Target, a DUF995 domain-containing protein from Eikenella: MKKYFILLLLSVSLSTAAMPDINFSGNWSWASKPLWRSPENLYSFTLNLIQQGNTVSGEWAHIQSDNIIKAHGKVRGYIQHGRLTLEYCTENSGNLYKYKPCPQYEQFNGYYVLQSDGHLQEYIQNSTKPSVYHPSLNYNKQ

Starting binder, a nanobody: QVQLQESGGGLVQPGGSLRLSCAASGTDYTFRFRGWYRQAPGKERELVASIDKFNIIFYAESVEGRFTISRDNVKNTLYLQMNSLKPEDTAMYYCRDFVTDSWGQGTQVTVSS

The site is mostly β-strand, edged by loops. The nanobody's CDRs meet an aromatic surface that includes target Trp30, Tyr43, Phe45 and Trp60, while its framework reaches target Leu35. Residues are numbered sequentially along each chain, without an antibody numbering scheme. All structures and binding outcomes here are computer predictions, not measurements.

Problem: What do T30E in CDR1 and N55D in CDR2 do to the starting binder?

Solution: Predicted affinity rises sharply, and this mutant becomes the current lead. Binder Thr30 touches target Ile124 and His134, whereas the longer Glu30 hydrogen-bonds to target Asn126 and Ser127. Position 55 moves from target Tyr99 to Lys98, whose positive charge may suit aspartate. Either substitution could drive the gain.

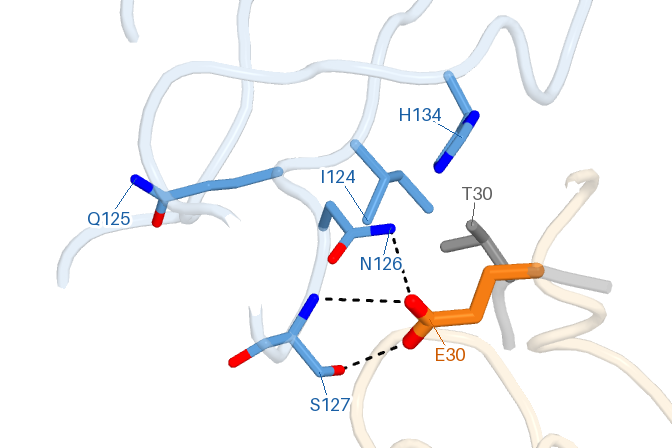
T30E near target Asn126, Ser127 and His134, with the old side chain gray, the new one orange and target residues blue. Here and below, any dashes link polar atoms that lie close in one sampled model; the text goes by what most predictions agree on, which may be fewer bonds.

Problem: How does the current lead respond to R32S in CDR1 with F98W in CDR3?

Solution: Predicted binding is weaker. Binder Arg32 reaches target Ile124, Gln125 and Ser127, but the short serine bonds only to target Ser136. Tryptophan keeps target Tyr43 and adds Trp30 and Ser32, yet the extra contact does not rescue the pair.

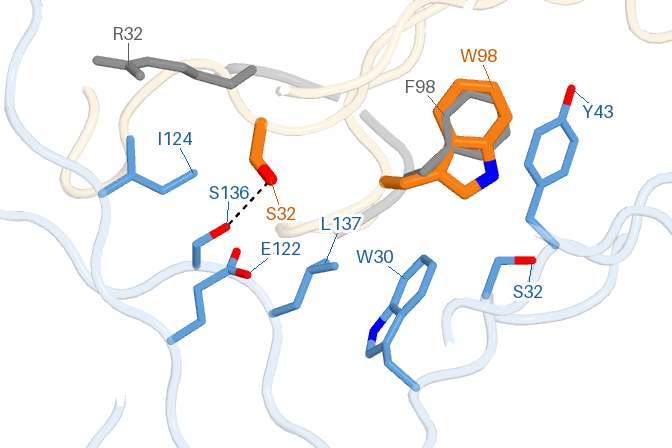
F98W and R32S with target Trp30, Tyr43, Ile124 and Ser136.

Problem: What about F31I in CDR1 together with F58T in CDR2?

Solution: The pair is predicted to be beneficial, and both substitutions are carried forward. Neither residue at binder position 31 contacts the target steadily. Binder Phe58 lies against target Ile68 and Ile69, while threonine only grazes target Tyr43, Gln64 and Lys70. These contacts do not explain the gain.

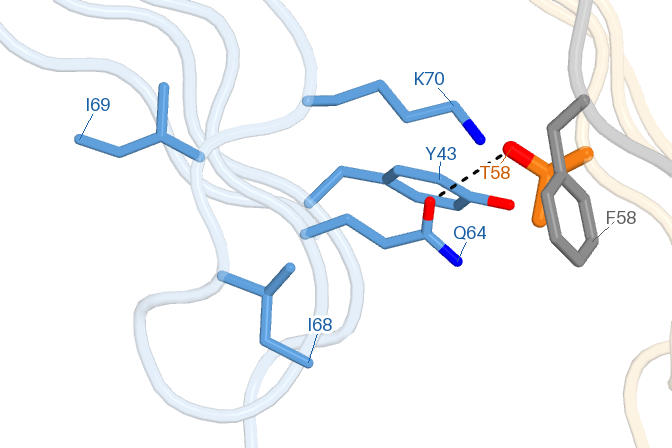
F58T beside target Gln64, Ile68, Ile69 and Lys70.

Problem: What happens when CDR1 takes both Y29P and F33M?

Solution: Predicted affinity falls. Proline gives up binder Tyr29's contact with target His134. Methionine keeps target Trp30 and Phe45 but trades Tyr43 for Leu137. Losing either aromatic ring could be responsible.

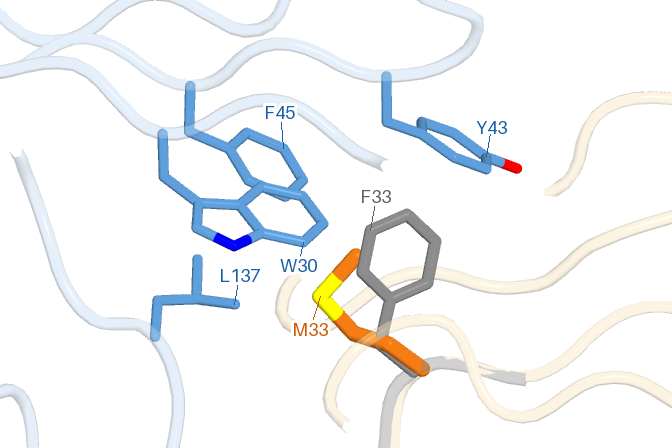
F33M among target Trp30, Tyr43, Phe45 and Leu137.

Problem: How do E30V in CDR1 and F54I in CDR2 fare?

Solution: They are predicted to be strongly deleterious. Valine's side chain cannot replace binder Glu30's hydrogen bonds to target Ser127. Isoleucine retains binder Phe54's neighbours, target Phe45, Tyr88 and Tyr99, and adds Trp60, but has no flat ring to offer them. Both changes may contribute.

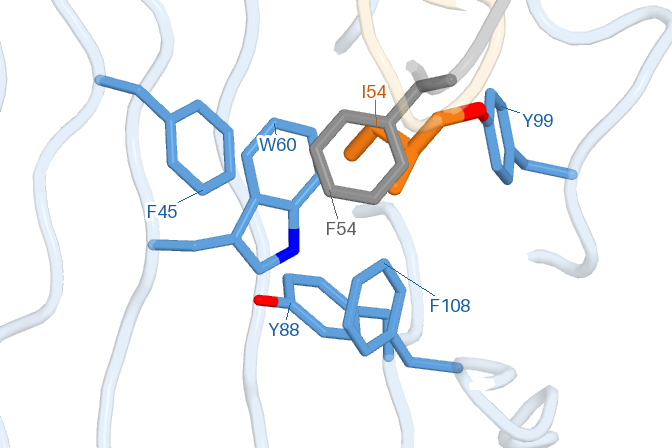
F54I with target Phe45, Trp60, Tyr88 and Tyr99.

Problem: What is the effect of R96M plus F98L, both in CDR3?

Solution: Predicted binding is much weaker. Binder Arg96 donates a hydrogen bond to the backbone of target Lys33, which methionine's side chain cannot do. The smaller leucine keeps target Tyr43 but loses Trp30. Their separate costs are unknown.

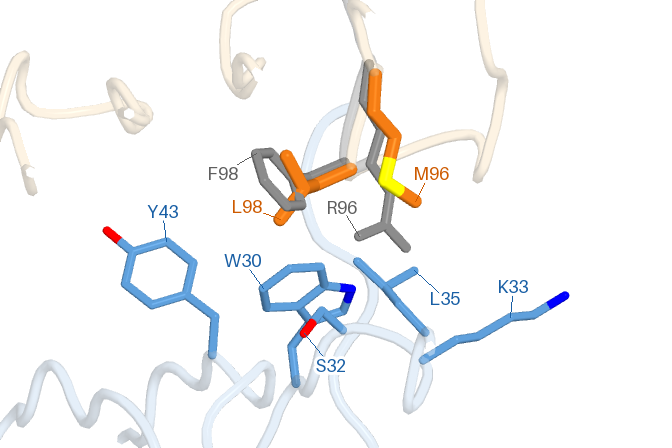
F98L and R96M near target Trp30, Lys33 and Tyr43.

Problem: What does D101Q, in CDR3, do by itself?

Solution: Predicted affinity drops. Glutamine still touches target Lys33 and gains a hydrogen bond to its backbone, but binder Arg96 loses its own bond there. That exchange, or removing a negative charge beside the lysine, may explain the cost.

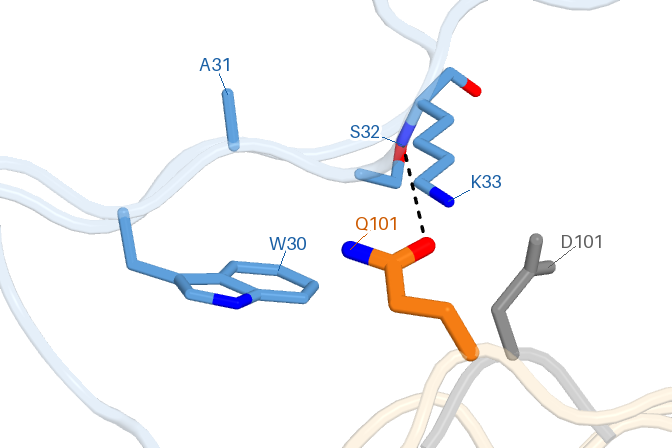
D101Q beside target Ser32 and Lys33.

Problem: How does a mutant with D28T and F33W, both in CDR1, compare?

Solution: This combination is predicted to be deleterious. Binder position 28 is marginal to the interface with either residue. Tryptophan gains target His62 and Leu137 but, like methionine, loses Tyr43. That contact may matter, although neither substitution is isolated.

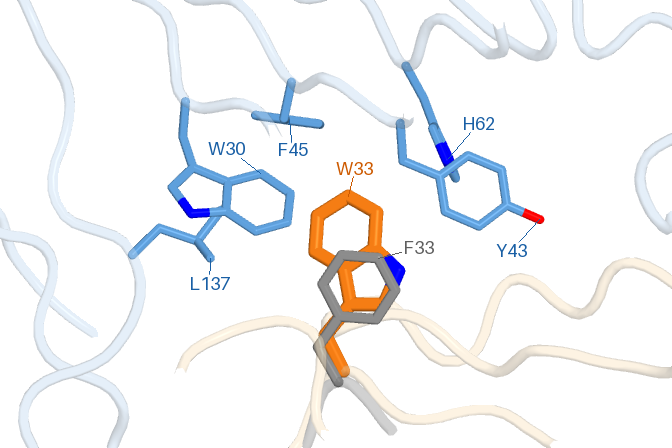
F33W among target Trp30, Tyr43, Phe45, His62 and Leu137.

Problem: What follows from pairing D28Y in CDR1 with F98W in CDR3?

Solution: Predicted affinity falls steeply. The new tyrosine only brushes target His134. Tryptophan keeps target Trp30 and Tyr43 and adds Ser32, while binder Tyr37 loses target Leu42. Both F98W mutants do poorly, hinting at a size limit, but each carries another substitution.

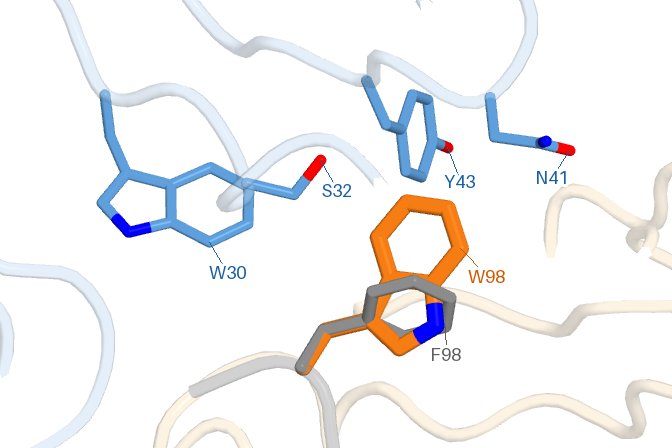
F98W with target Trp30, Ser32, Asn41 and Tyr43.

Problem: What does R96N alone do in CDR3?

Solution: Predicted binding weakens. The hydrogen bond to target Lys33's backbone disappears, and no steady contact replaces it. Asparagine can donate hydrogen bonds but is probably too short here.

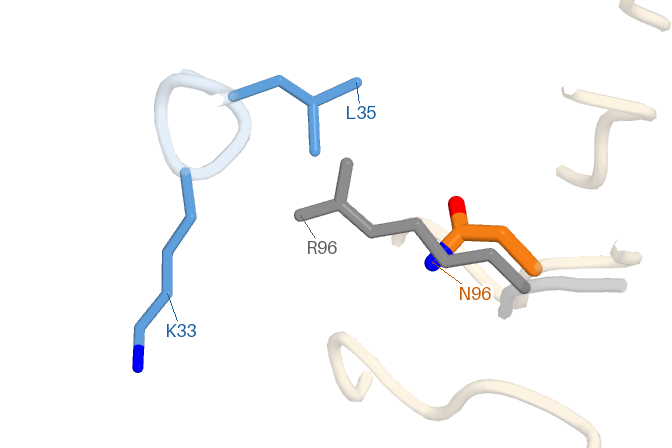
R96N near target Lys33 and Leu35.

Problem: What comes of adding a hydroxyl in CDR2 with F54Y?

Solution: The substitution is predicted to be deleterious. Tyrosine keeps target Phe45 and Tyr88 but exchanges Tyr99 for Trp60, and binder Ile56 loses target His62. Together with the isoleucine mutant, this suggests a site suited to phenylalanine's particular shape and nonpolar ring.

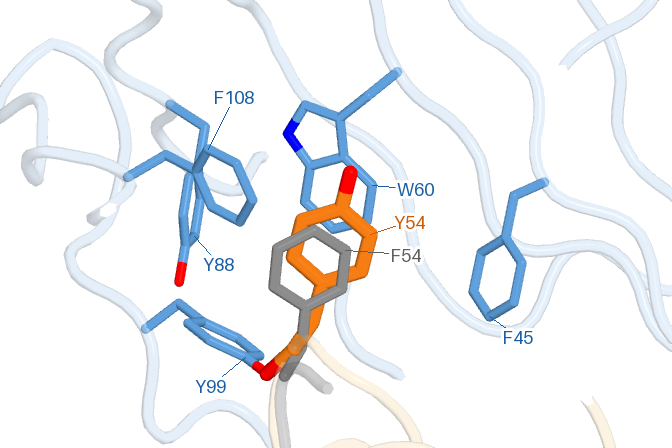
F54Y among target Phe45, Trp60, Tyr88 and Tyr99.

Problem: And how does R96Y fare in CDR3?

Solution: Predicted affinity is lower. Like methionine and asparagine, tyrosine loses the bond to target Lys33 and finds no steady partner. Arginine's combination of reach and a flexible, hydrogen-donating tip seems to be what counts.

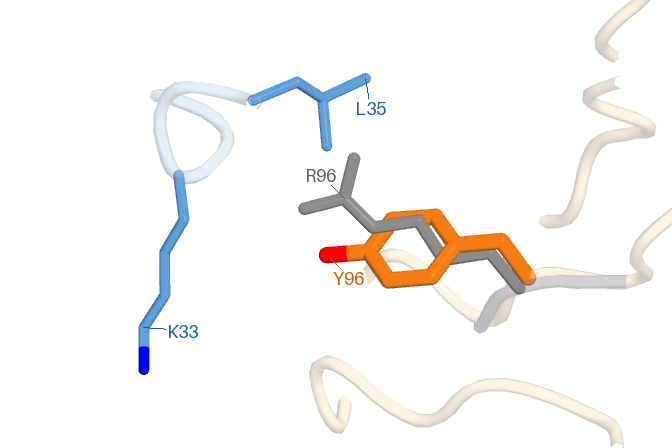
R96Y near target Lys33 and Leu35.

Problem: What happens with K53P in CDR2?

Solution: Predicted binding is stronger, and the mutant becomes the current lead. Binder Lys53 forms a salt bridge with target Glu122, hydrogen-bonds to Tyr139 and touches Ile124. Proline gives these up and merely grazes target Lys98, but neighbouring binder Phe54 gains a backbone-to-backbone hydrogen bond with that lysine. Proline restricts the backbone, so it may hold the loop in a favorable shape.

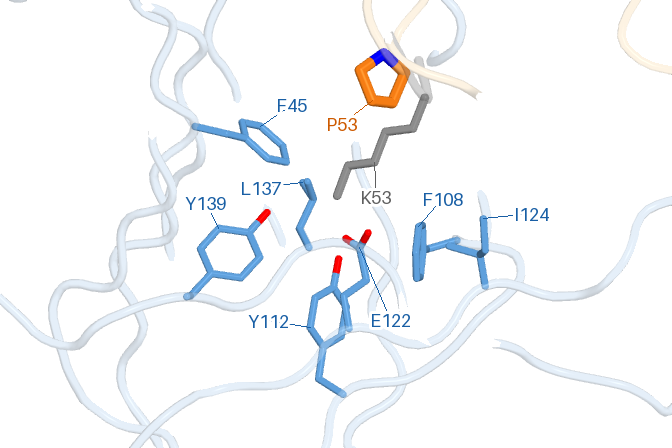
K53P with target Glu122, Ile124 and Tyr139.

Problem: How does the current lead take T58V in CDR2 with F98L in CDR3?

Solution: Predicted affinity drops sharply. Valine makes firmer contact with target Gln64 than threonine does, and leucine still meets target Tyr43. However, binder Phe54 loses target Trp60 and its backbone bond to Lys98, and binder Ile56 loses target Ala71. CDR2 appears to sit less well, though either substitution could be the cause.

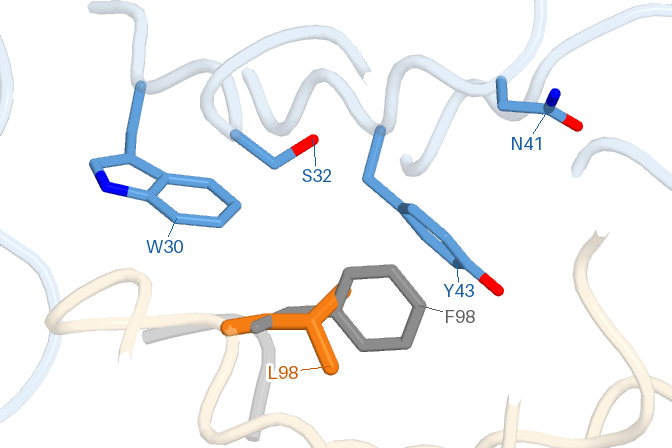
F98L beside target Trp30 and Tyr43.

Problem: What does F33E do in CDR1?

Solution: It is predicted to be severely deleterious. Binder Phe33 rests against target Trp30 and Tyr43, whereas the glutamate mutant cannot be placed reliably on the target. Burying a charge among aromatic rings is probably costly, although its actual contacts are unknown.

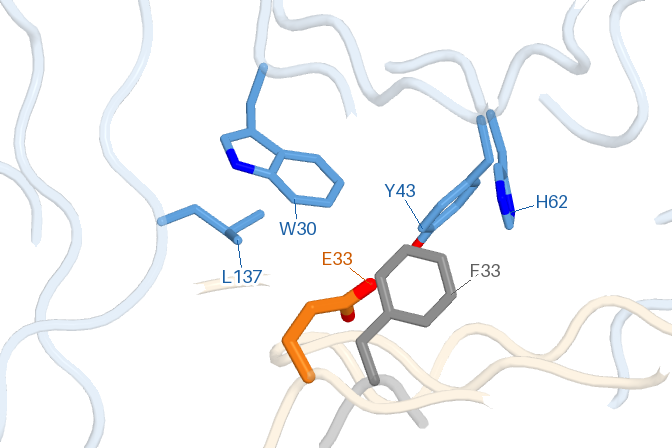
F33E with target Trp30, Tyr43, His62 and Leu137.

The best design overall is the K53P mutant, which also carries T30E, F31I, N55D and F58T. Its interface is modelled with confidence, and its predicted binding is far stronger than the starting binder's.

Final sequence: QVQLQESGGGLVQPGGSLRLSCAASGTDYEIRFRGWYRQAPGKERELVASIDPFDIITYAESVEGRFTISRDNVKNTLYLQMNSLKPEDTAMYYCRDFVTDSWGQGTQVTVSS

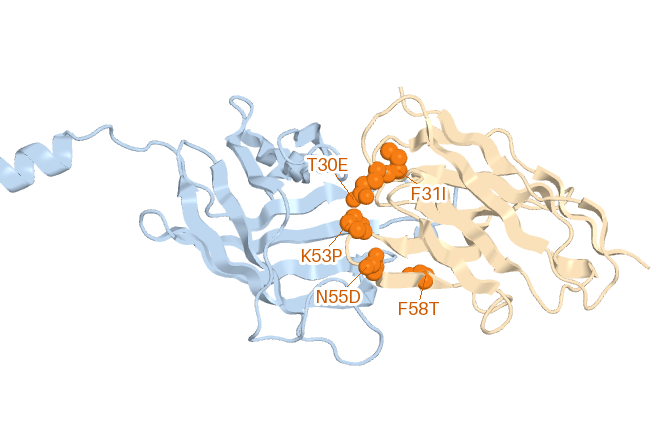
The final complex, with the target pale blue, the binder pale orange and side chains that differ from the start as orange spheres.

The predictions favor phenylalanines on this target's aromatic surface: binder Phe33 against target Trp30 and Tyr43, Phe54 against target Trp60, Tyr88 and Tyr99, and Phe98 against target Tyr43, though position 98 is only ever changed alongside another. Binder Ile56 and Val99 add nonpolar contact, while framework Tyr37 and Trp103 cover target Leu35.

Around that core, they favor binder Arg96 and Asp101 at target Lys33, and proline at binder position 53 despite the lost salt bridge. With less certainty, since the evidence comes from paired substitutions, they favor binder Glu30 and Arg32 along target residues 124 to 127, Asp55 and Thr58 in CDR2, and Ile31 in CDR1. They argue against a negative charge at binder position 33, a hydroxyl on Phe54, replacing Arg96, and resizing the core phenylalanines, even when a larger ring touches more of the target.